Engineer: The target is a cyanobacterial VapC family toxin from a type II toxin-antitoxin system: MSNLRQDSSRDFAFSIVSFHEQIIGAHTFIIRSQNTQNLVKGYTLLQQIINSFSEAIILDFDDNVVDIFEQLKNQKISVSTMDLRIAAIALYQNLILLTCNNQDFSKVPNLKIEDWTT

The starting minibinder has 69 residues: SSKERAREFMSRMYNSFLRILKEVAEEAEEEDDSDDDSDDDSEELKLLIAILIYMLSAFLDAIRIAPDQ

The predicted pose of the binder on its target:
């Protein structure tokens, strides 16, 4: 347990789905940019996403997670597909999801949730 | 605490994106002041602003991986 690096970041992770959402945002910004200044800003966003998530623990979406996601999807929970994928990662790992969207995520059965804004 | 550390990490990323949002919003205001009015340019800047706002809001979920109790 070294404290010489970003040891405090070892207490939490992000899902690969959250990274994916940020990549979609940066990509869309790049392809919509009409001038060179904004094109540079778009690639700056992409680089900042890479830099930030390189410092983070990222949890995978694998064969085990997809089984849980399909089970959740079959229950017709009124939450977005991306949110169900995030929830499936947390459920597979039996971990607490830190979110400010308790209203939506509380609909997912057995999901442990904590509101990080309070 | 894990919540506090998550907030610190998220704040650094948030501030980076917020800086770019301010630059695009300032650009949108400059285009409105231009004598050469182009609705297409203004609309695209509004789209870029909306994309950045989406990224800032999508950013707000983390997973606590401690047993650090």
């Amino acid at each position: 347990m070294s404290n010489l690096r970003q040891d405090s970041s070892r207490d939490f992770a992000f899902s690969i789905v959250s990274f994916h959402e940020q990549i979609i945002g940066a990509h869309t910004f790049i392809i919509r940019s009409q001038n060179t200044q904004n094109l540079v800003k778009g690639y700056t966003l992409l680089q900042q996403i890479i830099n930030s998530f390189s410092e983070a623990i990222i949890l995978d979406f694998d064969d085990n997670v997809v089984d849980i996601f399909e089970q959740l999807k079959n229950q017709k929970i009124s939450v977005s597909t991306m949110d169900l994928r995030i929830a499936a990662i947390a459920l597979y790992q039996n971990l607490i999801l830190l979110t400010c969207n308790n209203q939506d995520f509380s609909k997912v059965p057995n999901l442990k949730i904590e509101d990080w804004t309070t | 605490s894990s919540k506090e550390r998550a907030r610190e990490f998220m704040s650094r990323m948030y501030n980076s994106f917020l800086r770019i949002l301010k630059e695009v919003a300032e650009e949108a205001e400059e285009e409105d002041d231009s004598d050469d009015d182009s609705d297409d340019d203004s609309e695209e800047l509004k789209l870029l602003i909306a994309i950045l706002i989406y990224m800032l809001s999508a950013f707000l979920d983390a997973i606590r991986i401690a047993p650090d109790q």

Where does it sit?

Analyst: Its two helices cover a surface running from target Phe12 and Trp116 to Phe29 and Leu45, and a short strand pairs with the target's backbone. Every structure and outcome here is computed, not measured.

Engineer: What's your verdict on Leu48→Ala with Leu60→Ile in the binder?

Analyst: A predicted hindrance. Leu48 rests against target Phe29, Arg32 and Asn38, while alanine only grazes Phe29. Ile60 keeps leucine's contacts with target Cys100 and Trp116, so the lost bulk at 48 is the likelier cause.

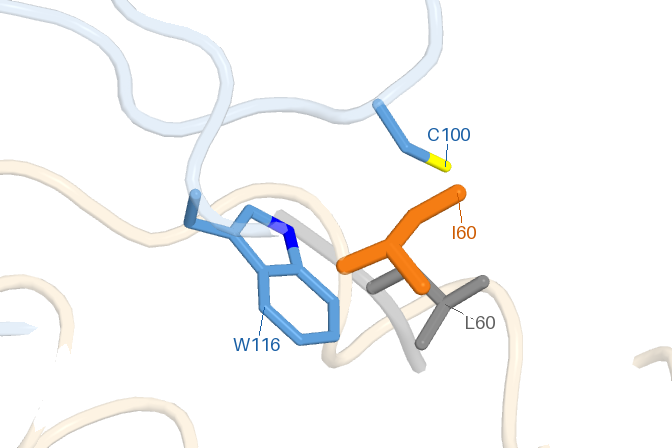
Leu60→Ile beside target Cys100 and Trp116, with the old side chain gray, the new one orange and target residues blue. Each close-up shows one of several predicted models, with close polar atoms joined by dashes; the description keeps to bonds found in a majority of the models.

Engineer: Suppose we introduce Arg7→Gln and Asp40→Met. What happens?

Analyst: Predicted binding stays put. Gln7 reproduces arginine's packing and hydrogen bond with target Trp116, so the charge seems dispensable. Met40 merely brushes target Gln34.

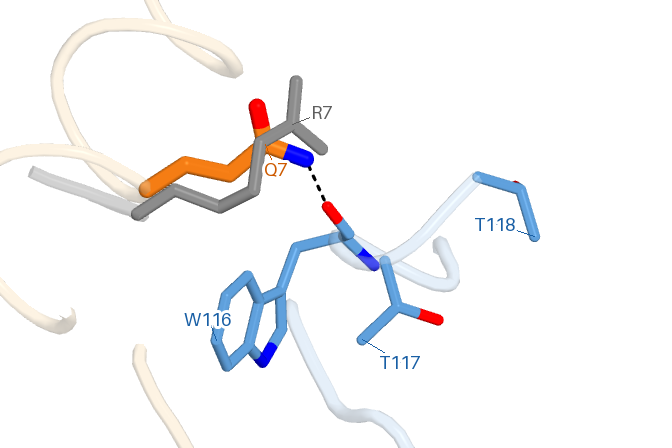
Arg7→Gln near target Trp116, Thr117 and Thr118.

Engineer: Would Arg5→Thr, Met55→Tyr and Asp61→Trp improve on the best design so far?

Analyst: No, a predicted setback. The complex cannot be modelled confidently, so the new contacts are unknown. Threonine cannot replace Arg5's salt bridge to target Asp11, and the large rings may not fit where Met55 meets target Gly25 and Asp61 meets target Thr99.

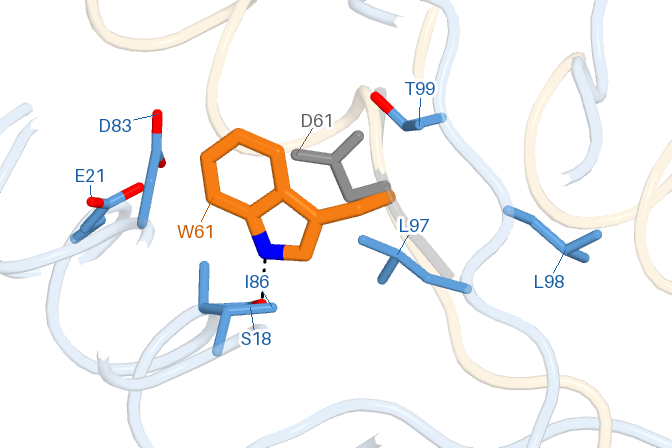
Asp61→Trp near target Ser18, Asp83 and Thr99.

Engineer: Do Arg7→Ile, Ser16→Gln and Glu27→Gln leave affinity intact?

Analyst: Predicted affinity actually increases, and we keep all three. Ile7 still lies against target Trp116, minus the hydrogen bond, and Gln16 still meets target Gln48. Gln27 gives up a salt bridge to target Lys41 and two hydrogen bonds. Binder Lys3 gains a hydrogen bond to target Thr118, but the contacts don't really explain the improvement.

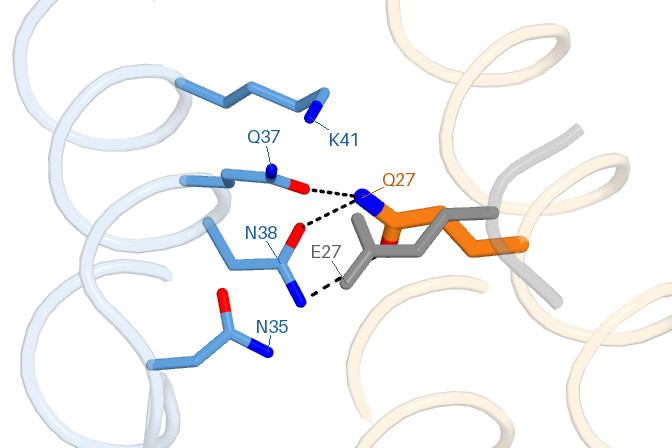
Glu27→Gln near target Asn35, Asn38 and Lys41.

Engineer: Do Ile7→Ala and Arg64→Ala help or hinder?

Analyst: Neither, the prediction says. Ala7 still touches target Trp116. Position 64 loses its salt bridge to target Glu114 and switches backbone partner from target Ile96 to Ala13, suggesting that the strand can slide.

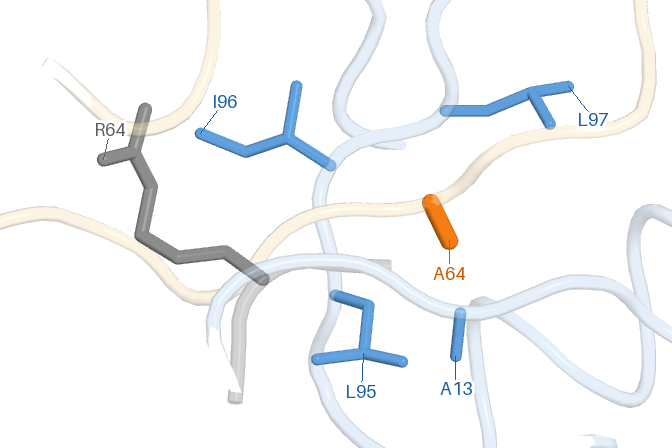
Arg64→Ala near target Ala13 and Ile96, with the old binder overlaid on the new pose.

Engineer: What happens with Arg5→Tyr, Met55→Ser and Ile65→Tyr?

Analyst: Predicted binding falls sharply. Tyr5 loses the salt bridge to target Asp11, Ser55 no longer covers target Gly25, and Tyr65 shifts its packing away from target Arg10 and Asp11. Any could contribute, though both designs changing 5 and 55 have fared worse.

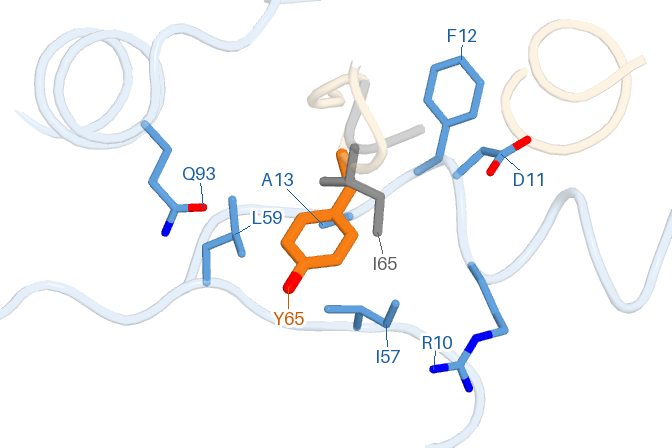
Ile65→Tyr among target Asp11, Phe12, Ala13 and Ile57.

Engineer: Would Gln16→His with Ile63→Leu be an improvement?

Analyst: No, a lateral move in the prediction. His16 adds a hydrogen bond to target Gln48, and Leu63 reaches beyond target Leu59 and Leu95 to Ala90 and Leu97. Binder Ala66 loses its backbone bond to target Asp11, perhaps offsetting those gains.

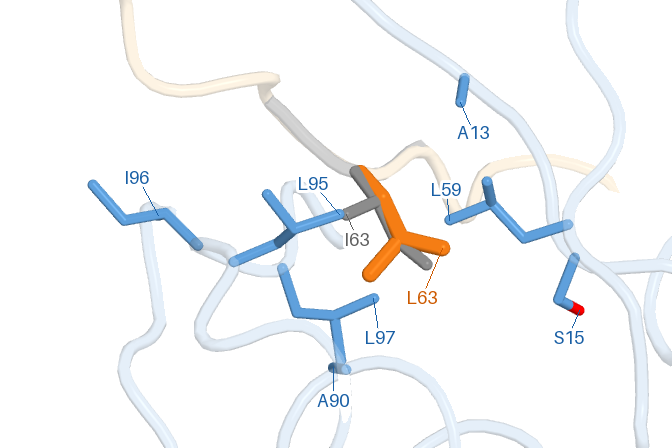
Ile63→Leu among target Leu59, Ala90, Leu95 and Leu97.

Engineer: Does affinity survive Asp61→Asn and Arg64→Leu?

Analyst: Predicted affinity rises greatly, and both swaps carry forward. Asn61 keeps the hydrogen bond to target Thr99 without placing a negative charge beside target Asp83. Position 64 leaves target Ile96 and Glu114, pairs with target Ala13 and settles against target Ala90, Leu95 and Leu97. Alanine made the same backbone switch without benefit, so filling that hydrophobic pocket, relieving repulsion, or both may explain the gain.

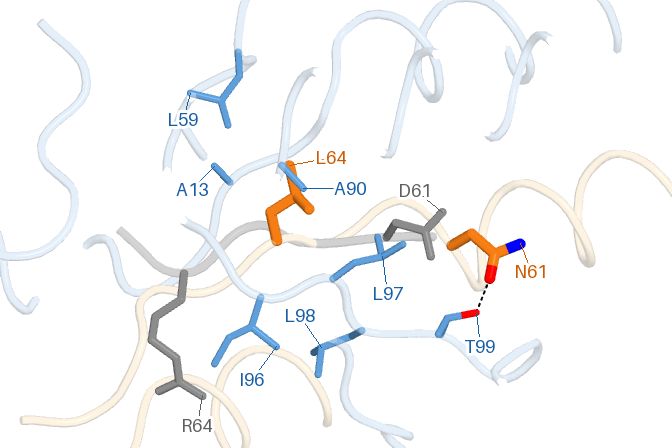
Arg64→Leu and Asp61→Asn near target Ala90, Leu97 and Thr99, with the old binder overlaid on the new pose.

Engineer: Your verdict on Ala58→Arg with Phe59→Leu?

Analyst: A predicted help, so this becomes the best design so far. Ala58 only touches target Glu21, whereas arginine forms salt bridges with both Glu21 and Asp83. Binder Leu59 retains phenylalanine's contacts with target Gln22 and Phe53. Charge complementarity is the plausible reason, though the swaps aren't separated.

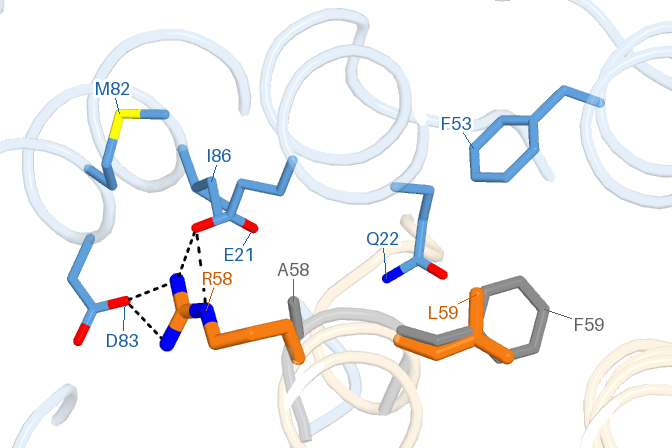
Ala58→Arg and Phe59→Leu near target Glu21, Gln22, Phe53 and Asp83.

Engineer: Say we add Ala62→Gly and Pro67→Ile. What follows?

Analyst: Predicted binding decreases. Ala62 hydrogen-bonds to the backbone of target Ser15 and touches target Phe53, and glycine holds neither contact. Ile67 extends from target Ile96 to Asn94 and Lys112, but both swaps may loosen the backbone around the strand.

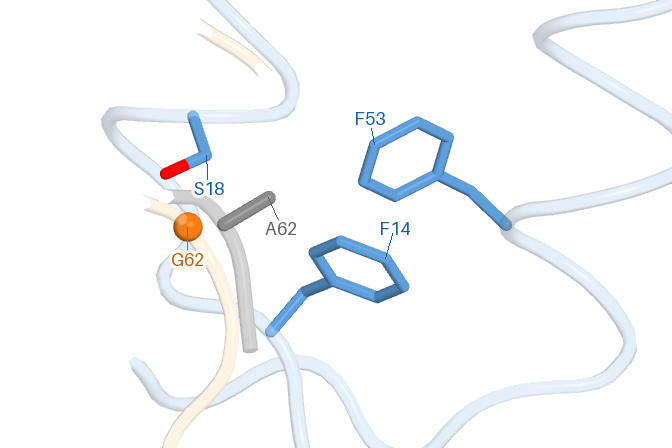
Ala62→Gly near target Phe14, Ser18 and Phe53.

Engineer: Would Met10→Val, Leu60→Met and Pro67→Ile do better than the best design so far?

Analyst: No, a modelled setback. Val10 adds target Phe14, Met60 packs against target Cys100 and Trp116, and Ile67 broadens its contacts again. Binder Arg5, Ala6 and Met55 each lose some packing, but the cause is unclear. Pro67→Ile is common to both of these declines.

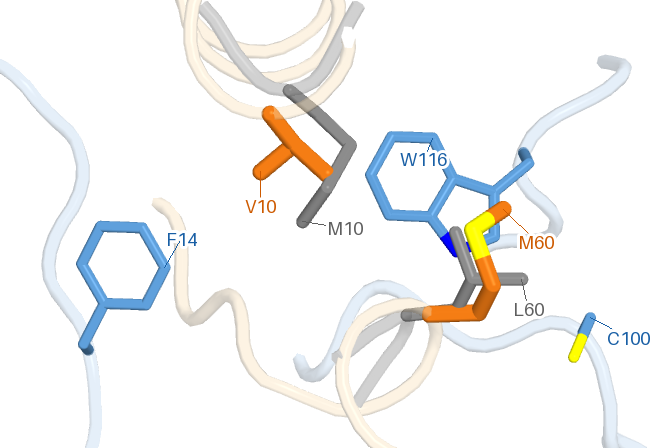
Leu60→Met and Met10→Val near target Phe14, Cys100 and Trp116.

Engineer: Is affinity preserved with Leu47→Ala and Ile65→Val?

Analyst: No, predicted affinity drops. Ala47 scarcely reaches target Arg32, which leucine leans on. Val65 leaves target Ile96 and Leu98 and pairs with target Asp11, as the starting strand does. Binder Ala62 also loses its bond to target Ser15, so the strand seems to slip back.

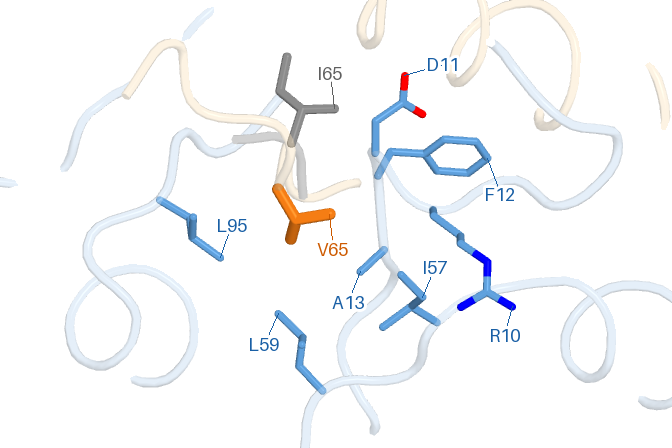
Ile65→Val near target Asp11, Phe12 and Ala13.

Engineer: Are Ile20→Ala and Gln69→Glu a help, a hindrance or neither?

Analyst: A hindrance, as computed. Ile20 fits against target Lys41, Thr44 and Leu45, a patch alanine hardly reaches. Position 69 makes no lasting contact either way, which points to the lost packing at 20.

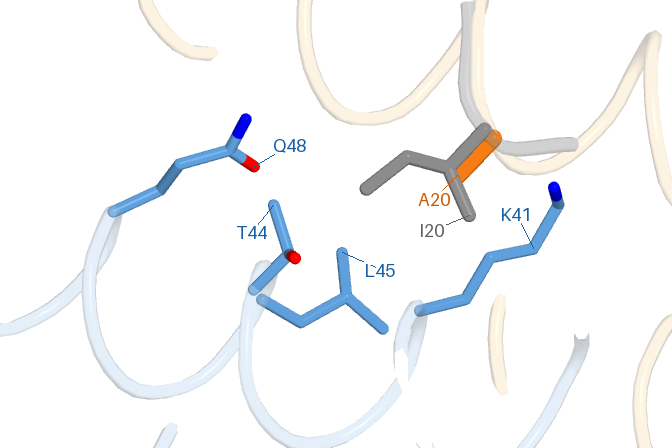
Ile20→Ala near target Lys41, Thr44 and Leu45.

Engineer: What do Ile7→Ala, Ile20→Pro and Ile65→Lys do to binding?

Analyst: It is predicted to fall steeply. Pro20 loses isoleucine's packing and probably distorts the first helix. Lys65 trades contact with target Phe12 and Leu98 for a salt bridge to target Glu114. Ala7 only skims target Trp116, but it appeared in a neutral design earlier, making the other swaps likelier causes.

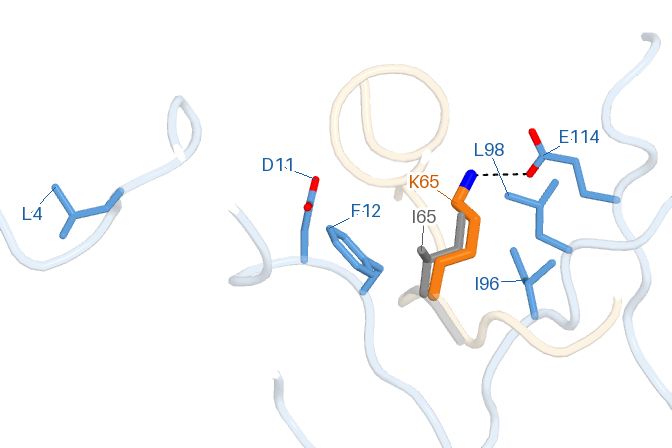
Ile65→Lys near target Phe12, Ile96, Leu98 and Glu114.

Engineer: Would switching to Phe9→Tyr and Ile63→Val gain anything?

Analyst: No, the prediction is about level. Tyr9 keeps a ring against target Phe12 and Phe14 and hydrogen-bonds to target Ser52's backbone. Val63 preserves isoleucine's packing and its backbone pairing with target Leu98.

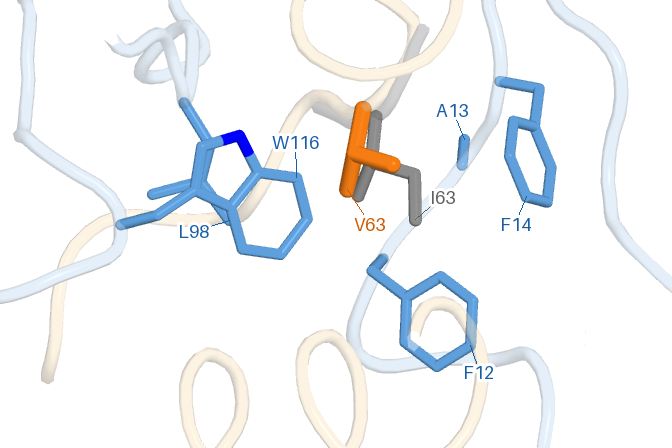
Ile63→Val among target Phe12, Phe14, Leu98 and Trp116.

Engineer: Do Met10→Val, Ser57→Phe and Ile63→Val leave affinity intact?

Analyst: Yes, predicted affinity holds. Both valines sit against target Phe14 and Trp116, and Phe57 reaches target Cys100, which serine doesn't. Val10 being tolerated here shifts suspicion for its earlier setback toward Met60 or Ile67.

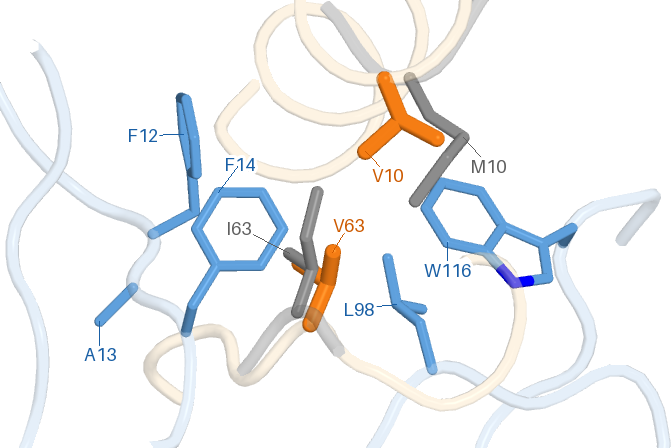
Ile63→Val and Met10→Val near target Phe12, Phe14 and Trp116.

Engineer: And your verdict on Asn61→Glu, Ala62→Glu and Leu64→Ile?

Analyst: A large predicted hindrance. Glu61 restores a negative charge beside target Asp83, and Glu62 adds another near target Glu21 and Asp83, so repulsion is likely. Ile64 also loses leucine's contacts with target Ala90 and Leu97.

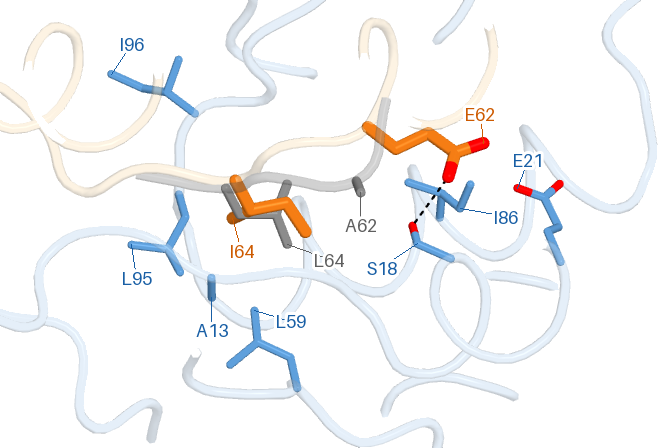
Leu64→Ile and Ala62→Glu near target Ser18, Glu21, Ile86 and Leu95.

Engineer: Which design is best overall?

Analyst: The one carrying Arg7→Ile, Ser16→Gln, Glu27→Gln, Ala58→Arg, Phe59→Leu, Asp61→Asn and Arg64→Leu. Its interface is confidently modelled, and it is predicted to bind far better than the start: SSKERAIEFMSRMYNQFLRILKEVAEQAEEEDDSDDDSDDDSEELKLLIAILIYMLSRLLNAILIAPDQ

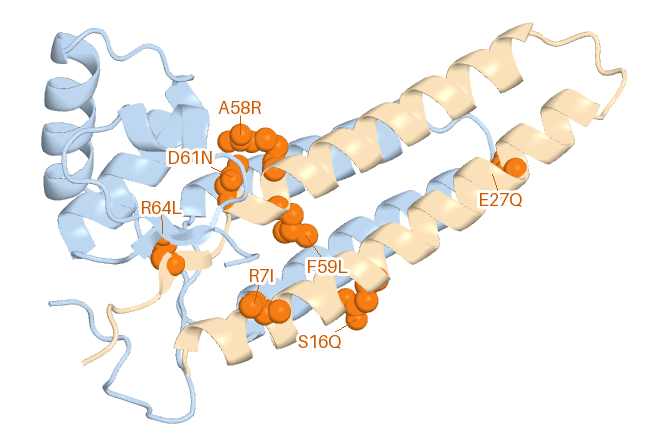
The final complex, with the target pale blue, the binder pale orange and side chains that differ from the start as orange spheres.

Engineer: So what does this target want from a binder?

Analyst: With the caveat that the swaps came in groups, the predictions favor arginine at binder position 58 and neutral asparagine at 61, facing target Glu21 and Asp83. They favor a hydrophobic strand, with isoleucine or valine at 63, Leu64 in the pocket of target Ala90, Leu95 and Leu97, and Ile65 against target Phe12, Ile96 and Leu98.

On the helices, they favor keeping binder Ile20, Leu47, Leu48 and Met55 on the surface around target Phe29 and Leu45, an aromatic ring at 9, and Arg5 beside target Asp11. Binder positions 7, 10 and 16 look tolerant. The predictions argue against acidic residues at 61 or 62, trimming the hydrophobic anchors, proline within the first helix, and loosening the strand's flanks at Ala62 and Pro67.